The starting design was a 77-residue minibinder, modelled with two helices lying along the largely helical surface of its target, a Brachybacterium protein described as a WXG100 family type VII secretion target. However plausible they seem, all structures and binding effects described here were computed, not measured.

Target sequence: MAKKGMVPEDVDKMAGEMENKAQEIRTIYTEVKGQVDGLDWTGQDRDKYVADFEAQIGAAVQAIEGKLGETAERARQNAQAQRQASSAGA

Starting design: SAWRKLVKVIREALGDILSLLRQLKSAGENEKLEEVKKKANEIIDEFEQIAAWIPDPKLRKELQDYLKETRKKVKNV

A model of the two together, with the target as the first chain:
Amino acid sequence: MAKKGMVPEDVDKMAGEMENKAQEIRTIYTEVKGQVDGLDWTGQDRDKYVADFEAQIGAAVQAIEGKLGETAERARQNAQAQRQASSAGA
Amino acid sequence: SAWRKLVKVIREALGDILSLLRQLKSAGENEKLEEVKKKANEIIDEFEQIAAWIPDPKLRKELQDYLKETRKKVKNV
């Protein structure tokens, strides 16, 4: 009764891709923040917009990096568990 | 644009998460499946916060619609 639902090597590749996507999101956020900081307007409305952008999107990006990392780690743990289950029947 | 690059990466990340969910489902790993579903929903919540800041209304709606559809796919795995 063998179950072939997972391919551990593909799961490991997805974990690496998730970590790479987390880093790409951080890099793109830095680029977007630079564009927001460079907006050609002044005043308290501009200052509030920039502060809100950093507070809200910066926090969201940081949370996404953490959660993608945790999901990648879970994926690697599942790939390893599947490898062990397959070899345990030997 | 940087925003369009961000939307592309978001789509790719969620595609990877959906693939993981489907693999867990096929493997019968139901407890781990529900755990990753919960994380997927939390990640989608954060992407929705980012989407609200996209200045281009067409791109913003494109991502918001994608996030809604992806949340449905996560629930239906």
């Amino acid at each position: 009764m063998a179950k072939k639902g997972m391919v551990p090597e593909d799961v490991d590749k997805m974990a690496g891709e998730m970590e790479n996507k987390a880093q790409e999101i951080r890099t793109i956020y830095t680029e977007v923040k630079g564009q927001v900081d460079g907006l050609d307007w002044t005043g308290q409305d501009r200052d509030k917009y920039v502060a809100d952008f950093e507070a809200q999107i910066g926090a969201a990006v940081q949370a996404i990096e953490g959660k993608l990392g945790e999901t990648a780690e879970r994926a690697r743990q599942n790939a390893q568990a599947q490898r062990q289950a397959s070899s345990a029947g030997a | 644009s940087a925003w369009r690059k961000l939307v592309k990466v978001i789509r790719e990340a969620l595609g990877d998460i959906l693939s993981l969910l489907r693999q867990l489902k096929s493997a019968g790993e139901n407890e781990k499946l529900e755990e990753v579903k919960k994380k997927a929903n939390e990640i989608i919540d954060e992407f929705e916060q980012i989407a609200a800041w996209i200045p281009d209304p067409k791109l913003r709606k494109e991502l918001q619609d994608y996030l809604k559809e992806t949340r449905k796919k996560v629930k239906n795995v």

The binder's first helix set Trp3, Leu6, Val9 and Leu20 against a nonpolar strip that included target Met14, Met18, Ile25, Ile28 and Val32. Its second helix placed Ile43, Phe47, Ile50 and Trp53 along target Leu68, Ile64, Ile57 and Phe53. Salt bridges flanked this core. Each mutant was built on and compared with the working design, the best variant up to that point.

The swap Gln49→Trp, in the binder's second helix, was predicted to weaken binding greatly. Glutamine had only grazed target Gln56 and Ala60, and with tryptophan no reliable bound arrangement emerged. The indole may have been too bulky, but there were no dependable contacts to confirm this.

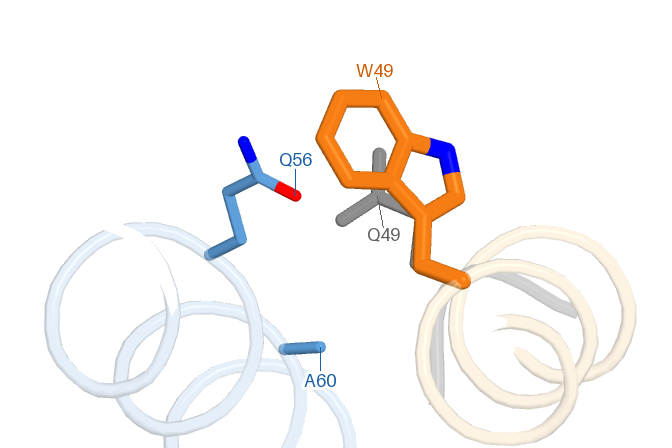
Binder Gln49→Trp beside target Gln56 and Ala60, with the old side chain gray, the new one orange and target residues blue. These views use one predicted model apiece and draw its polar contacts as dashes; a bond that most other predictions lack is treated as absent in the text.

Ser26→Ala, late in the first helix, left predicted binding about the same. Serine had brushed target loop residues Lys3 and Gly5, and alanine scarcely reached Lys4, suggesting that the hydroxyl contributed little. Serine was retained.

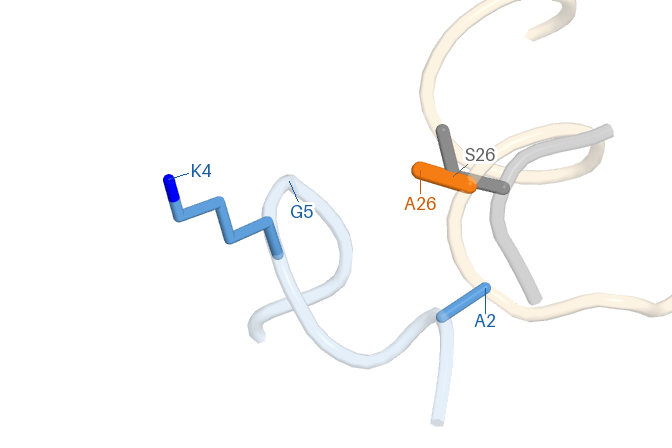
Binder Ser26→Ala near target Ala2, Lys4 and Gly5.

The Lys5→His mutant was expected to be a weaker binder. Early in the first helix, lysine had rested on target Ile28 and formed a salt bridge with Glu31. Histidine, shorter and mostly uncharged, kept only the Ile28 contact, while binder Ala2 parted from target Glu31 and Val32. This end of the helix may therefore have been less well seated.

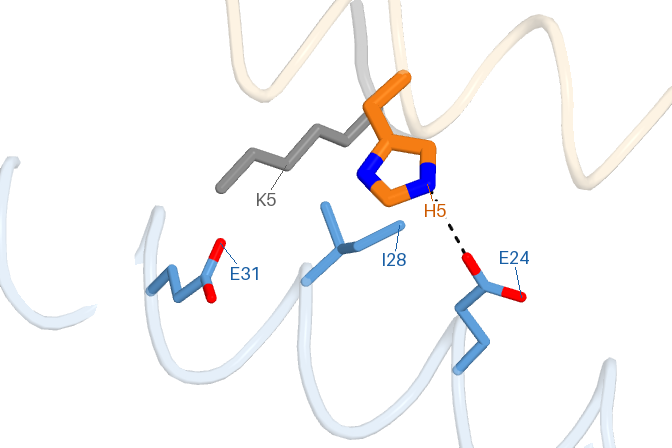
Binder Lys5→His with target Glu24, Ile28 and Glu31.

Val9→Ala was predicted to weaken binding. From the first helix, valine had nestled among target Lys21, Glu24, Ile25 and Ile28, all of which alanine hardly reached. A lone methyl group probably left this space underfilled.

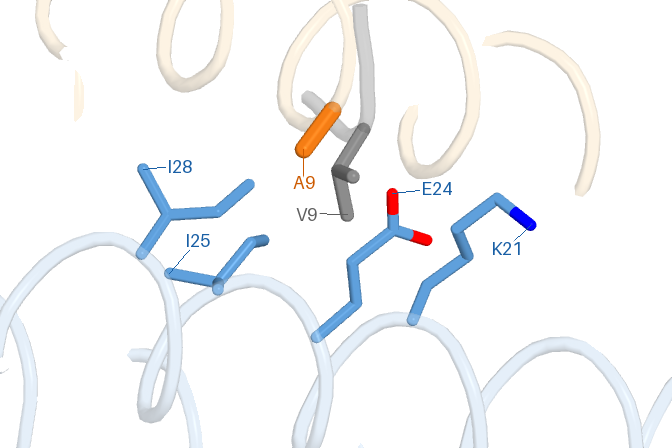
Binder Val9→Ala among target Lys21, Glu24, Ile25 and Ile28.

Asp16→Leu, midway along the first helix, was predicted to strengthen binding. Aspartate had touched target Met18 while holding its negative charge near Glu17. Leucine lay against both, plausibly replacing repulsion with nonpolar packing, and binder Gln23 gained a hydrogen bond to the backbone of target Val7. This mutant became the working design.

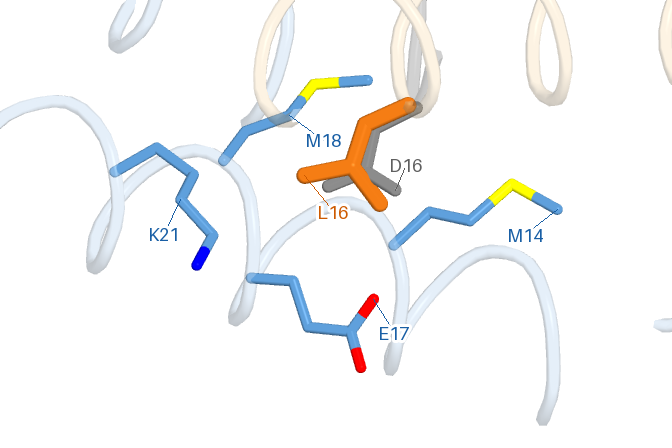
Binder Asp16→Leu with target Met14, Glu17, Met18 and Lys21.

With Glu46→Ile in the second helix, the design was expected to bind more weakly. Both side chains contacted target Ala60, Ala63 and Ile64, so greater hydrophobicity brought no new partners. Nearby, binder Ile43 exchanged target Leu68 for Ile64, and binder Lys39 lost its packing against target Lys67. The β-branched residue may have disturbed its neighbours' fit.

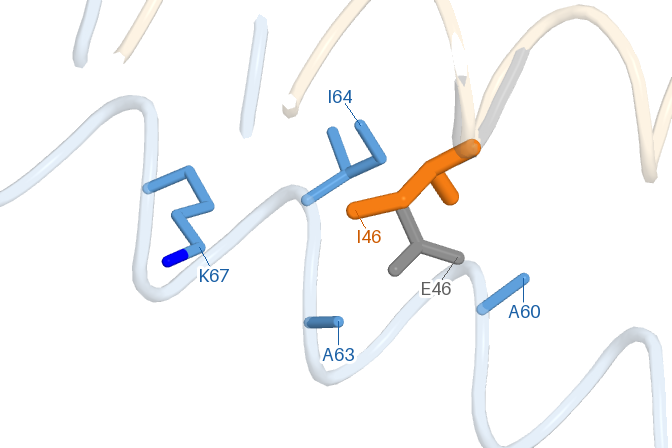
Binder Glu46→Ile facing target Ala60, Ala63, Ile64 and Lys67.

Lys5→Ile was predicted to weaken binding severely. Isoleucine still met target Ile28 but could not form the Glu31 salt bridge, and binder Glu46 lost contact with target Ala60. Histidine had given up the same bridge at less cost, so that loss alone did not explain the size of the effect.

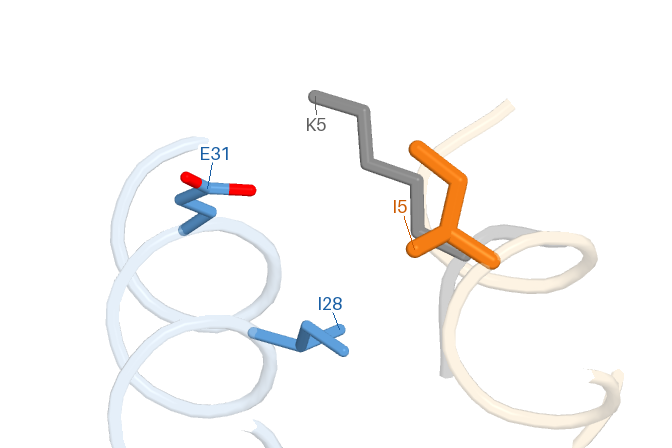
Binder Lys5→Ile beside target Ile28 and Glu31.

A weaker binder was expected from Gln23→Leu, in the first helix. Glutamine had touched target Val11 and Met14 and hydrogen-bonded to the Val7 backbone, whereas leucine retained only Met14. Elsewhere, binder Leu16 reached target Lys21 and binder Glu46 left target Ala60. A polar amide may have better suited this site beside the target's loop.

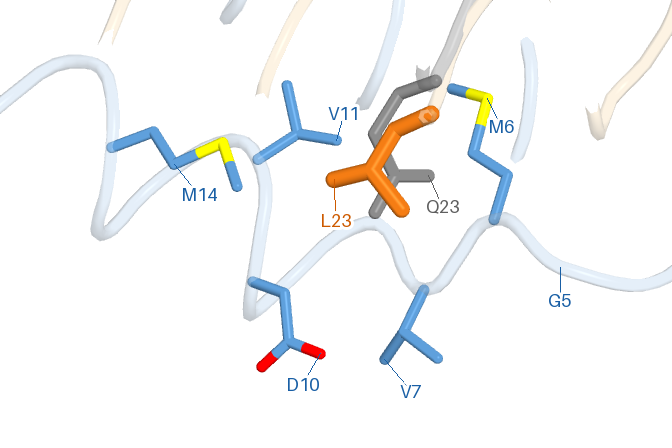
Binder Gln23→Leu with target Met6, Val7, Val11 and Met14.

Gln49→Ile was predicted to strengthen binding. Where glutamine had skimmed target Ile57 and Ala60, isoleucine settled against Gln56 and Ala60. Together with the tryptophan result, this suggested room for a moderately sized nonpolar group. Other contacts shifted too: binder Leu20 picked up target Met14, while binder Lys5 and Ile50 lost their packing on target Ile28 and Ile57, respectively, and binder Gln23 lost its hydrogen bond. The swap joined Leu16 in the working design.

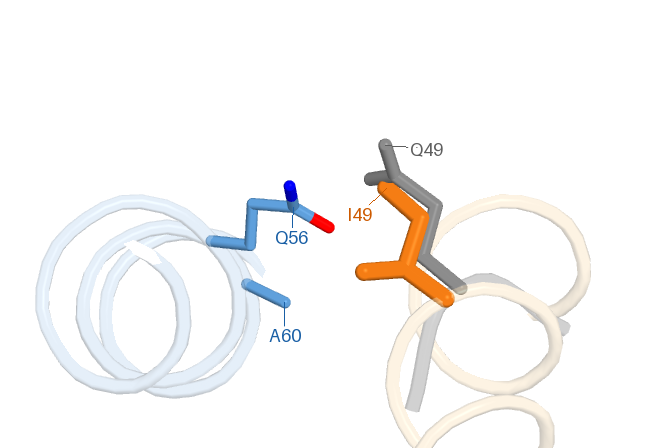
Binder Gln49→Ile beside target Gln56 and Ala60.

The Gln23→Met mutant was expected to bind more weakly. Glutamine and methionine both rested on target Met14, so the contacts offered no explanation. Because the working design already lacked the bond to target Val7, that bond could not fully account for the preference for glutamine.

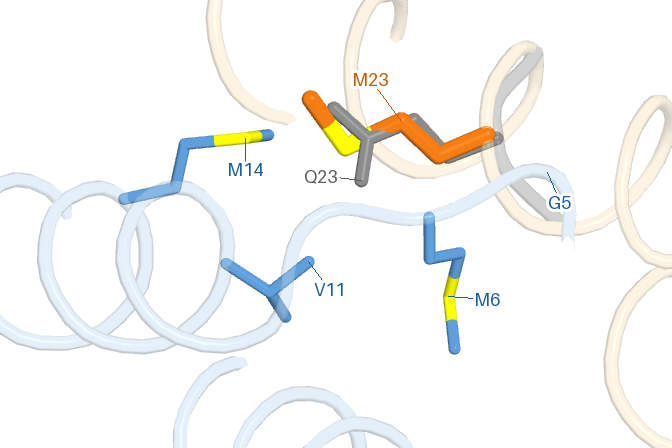
Binder Gln23→Met near target Gly5, Met6, Val11 and Met14.

Glu12→Met, in the first helix, made little difference to predicted binding and was not kept. Methionine preserved the packing against target Lys21 but removed both the salt bridge to it and a negative charge close to target Glu24. The lost attraction and relieved repulsion may have cancelled.

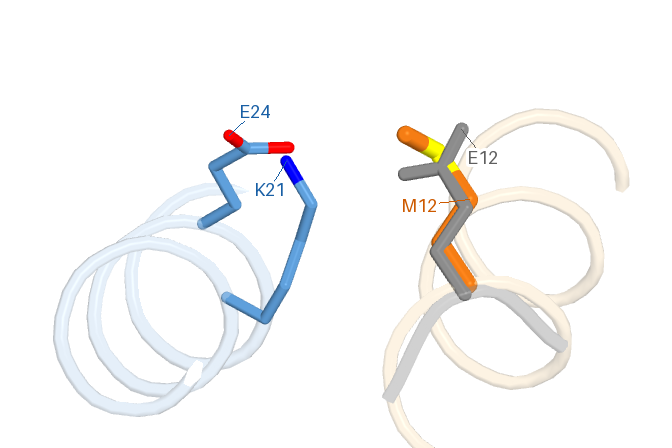
Binder Glu12→Met with target Lys21 and Glu24.

Binding was predicted to be essentially unchanged by Lys5→Met, and lysine stayed. Methionine gave up the salt bridge to target Glu31 and only brushed Ile28, while binder Ala2 also lost touch with Glu31. The bridge thus appeared dispensable, at least in this working design. Lysine and methionine are both flexible and favorable in helices, which may have set them apart from histidine and isoleucine.

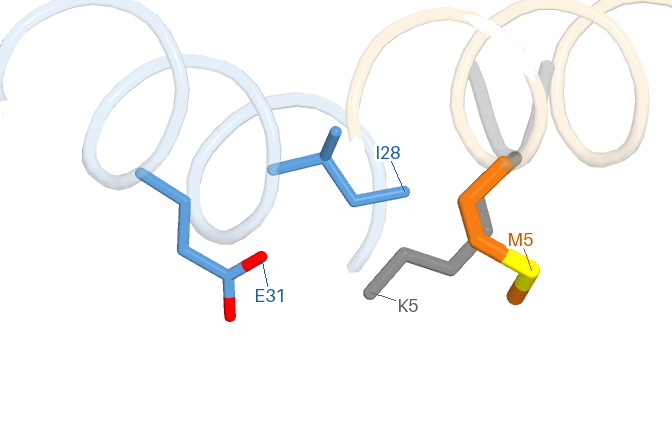
Binder Lys5→Met beside target Ile28 and Glu31.

The Ala2→Tyr mutant was expected to bind about as well as the working design and was set aside. At the start of the first helix, tyrosine kept alanine's contact with target Glu31 and extended to Gln35, while binder Lys5 lost its salt bridge. These peripheral changes may have been minor or offsetting.

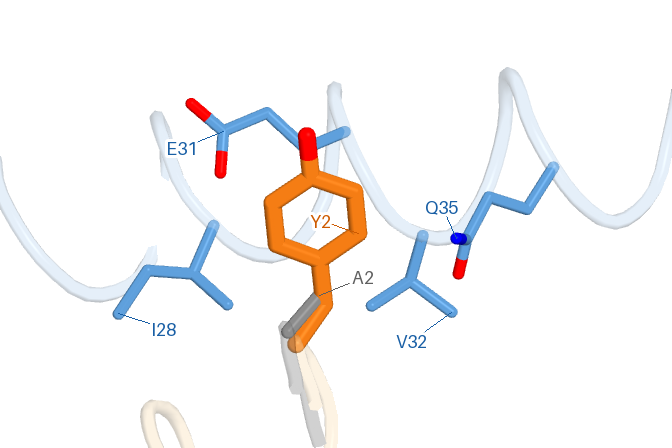
Binder Ala2→Tyr with target Ile28, Glu31, Val32 and Gln35.

Lys39→Tyr, in the second helix, had no appreciable effect on predicted binding. Lysine had paired with target Glu70 while lying against the similarly charged Lys67. Tyrosine instead hydrogen-bonded to target Glu70 and Arg74 and leaned on Glu70 and Thr71. Contacts were gained elsewhere, including a hydrogen bond from binder Glu29 to target Gln82, but binder Ile49 left target Gln56. The exchange seemed roughly even, and lysine remained.

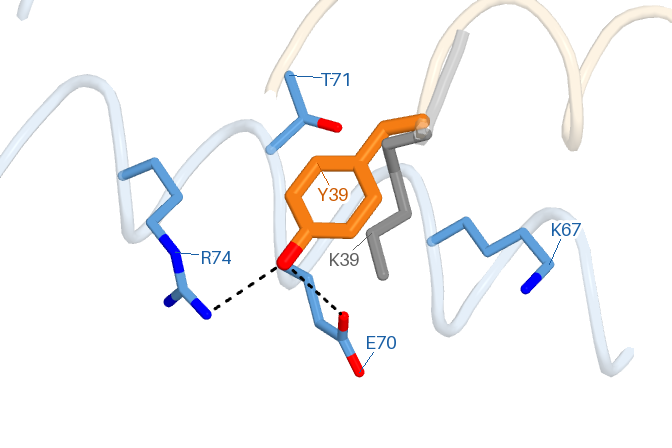
Binder Lys39→Tyr among target Lys67, Glu70, Thr71 and Arg74.

Glu42→Tyr was predicted to weaken binding. This second-helix glutamate had formed a salt bridge with target Lys67. Tyrosine maintained the packing there and added target Ala63, but the extra surface apparently did not make up for the charge pair.

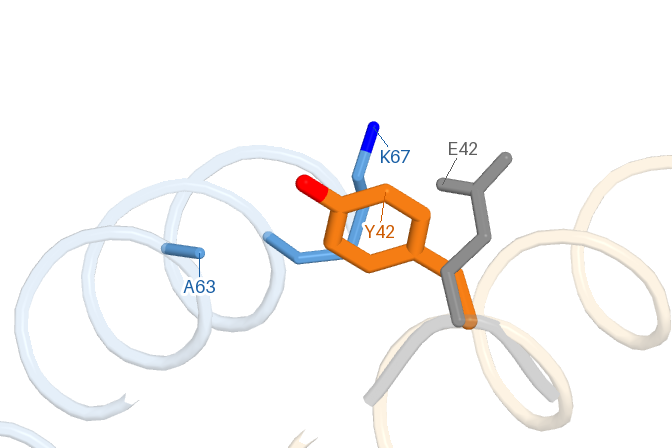
Binder Glu42→Tyr facing target Ala63 and Lys67.

The Lys32→Ala mutant was expected to be a stronger binder and became the working design. Early in the second helix, lysine had been only lightly touching target Asn78, and alanine likewise just grazed Arg74 and Asn78. However, binder Glu29 gained a hydrogen bond to Asn78 and binder Lys5 regained target Ile28, although binder Leu20 lost target Met14. Trimming the lysine may have helped indirectly, by giving the binder's loop access to Asn78.

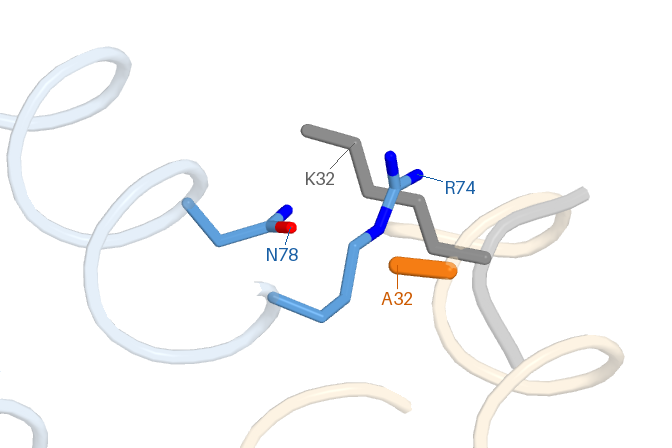
Binder Lys32→Ala near target Arg74 and Asn78.

The best design overall carried Asp16→Leu/Lys32→Ala/Gln49→Ile. Its interface was modelled with confidence, and it was predicted to bind far more strongly than the starting design.

Final design: SAWRKLVKVIREALGLILSLLRQLKSAGENEALEEVKKKANEIIDEFEIIAAWIPDPKLRKELQDYLKETRKKVKNV

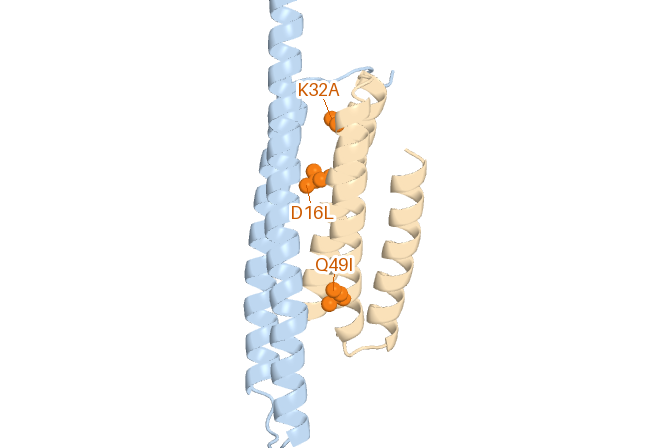
The whole final complex, with the target pale blue, the binder pale orange and side chains that differ from the start as orange spheres.

Against this target, the predictions favored a nonpolar core spanning both binder helices. Binder Trp3, Leu6, Ile17, Leu20, Ile43, Phe47, Ile50 and Trp53 supplied much of it, although none was varied. Binder position 9 preferred valine's bulk to alanine, position 16 leucine to an acid beside target Glu17, and position 49 a medium-sized hydrophobic residue against target Gln56 and Ala60. Around that core, the predictions favored a small residue at binder position 32, glutamine at 23, glutamate at 46, glutamate at 42 opposite target Lys67, and a long, flexible side chain at 5. Positions 2, 12, 26 and 39 tolerated the swaps tried without benefit. The predictions argued against adding hydrophobic groups indiscriminately, above all tryptophan at 49 and isoleucine at 5, but also leucine or methionine at 23, tyrosine at 42 and isoleucine at 46.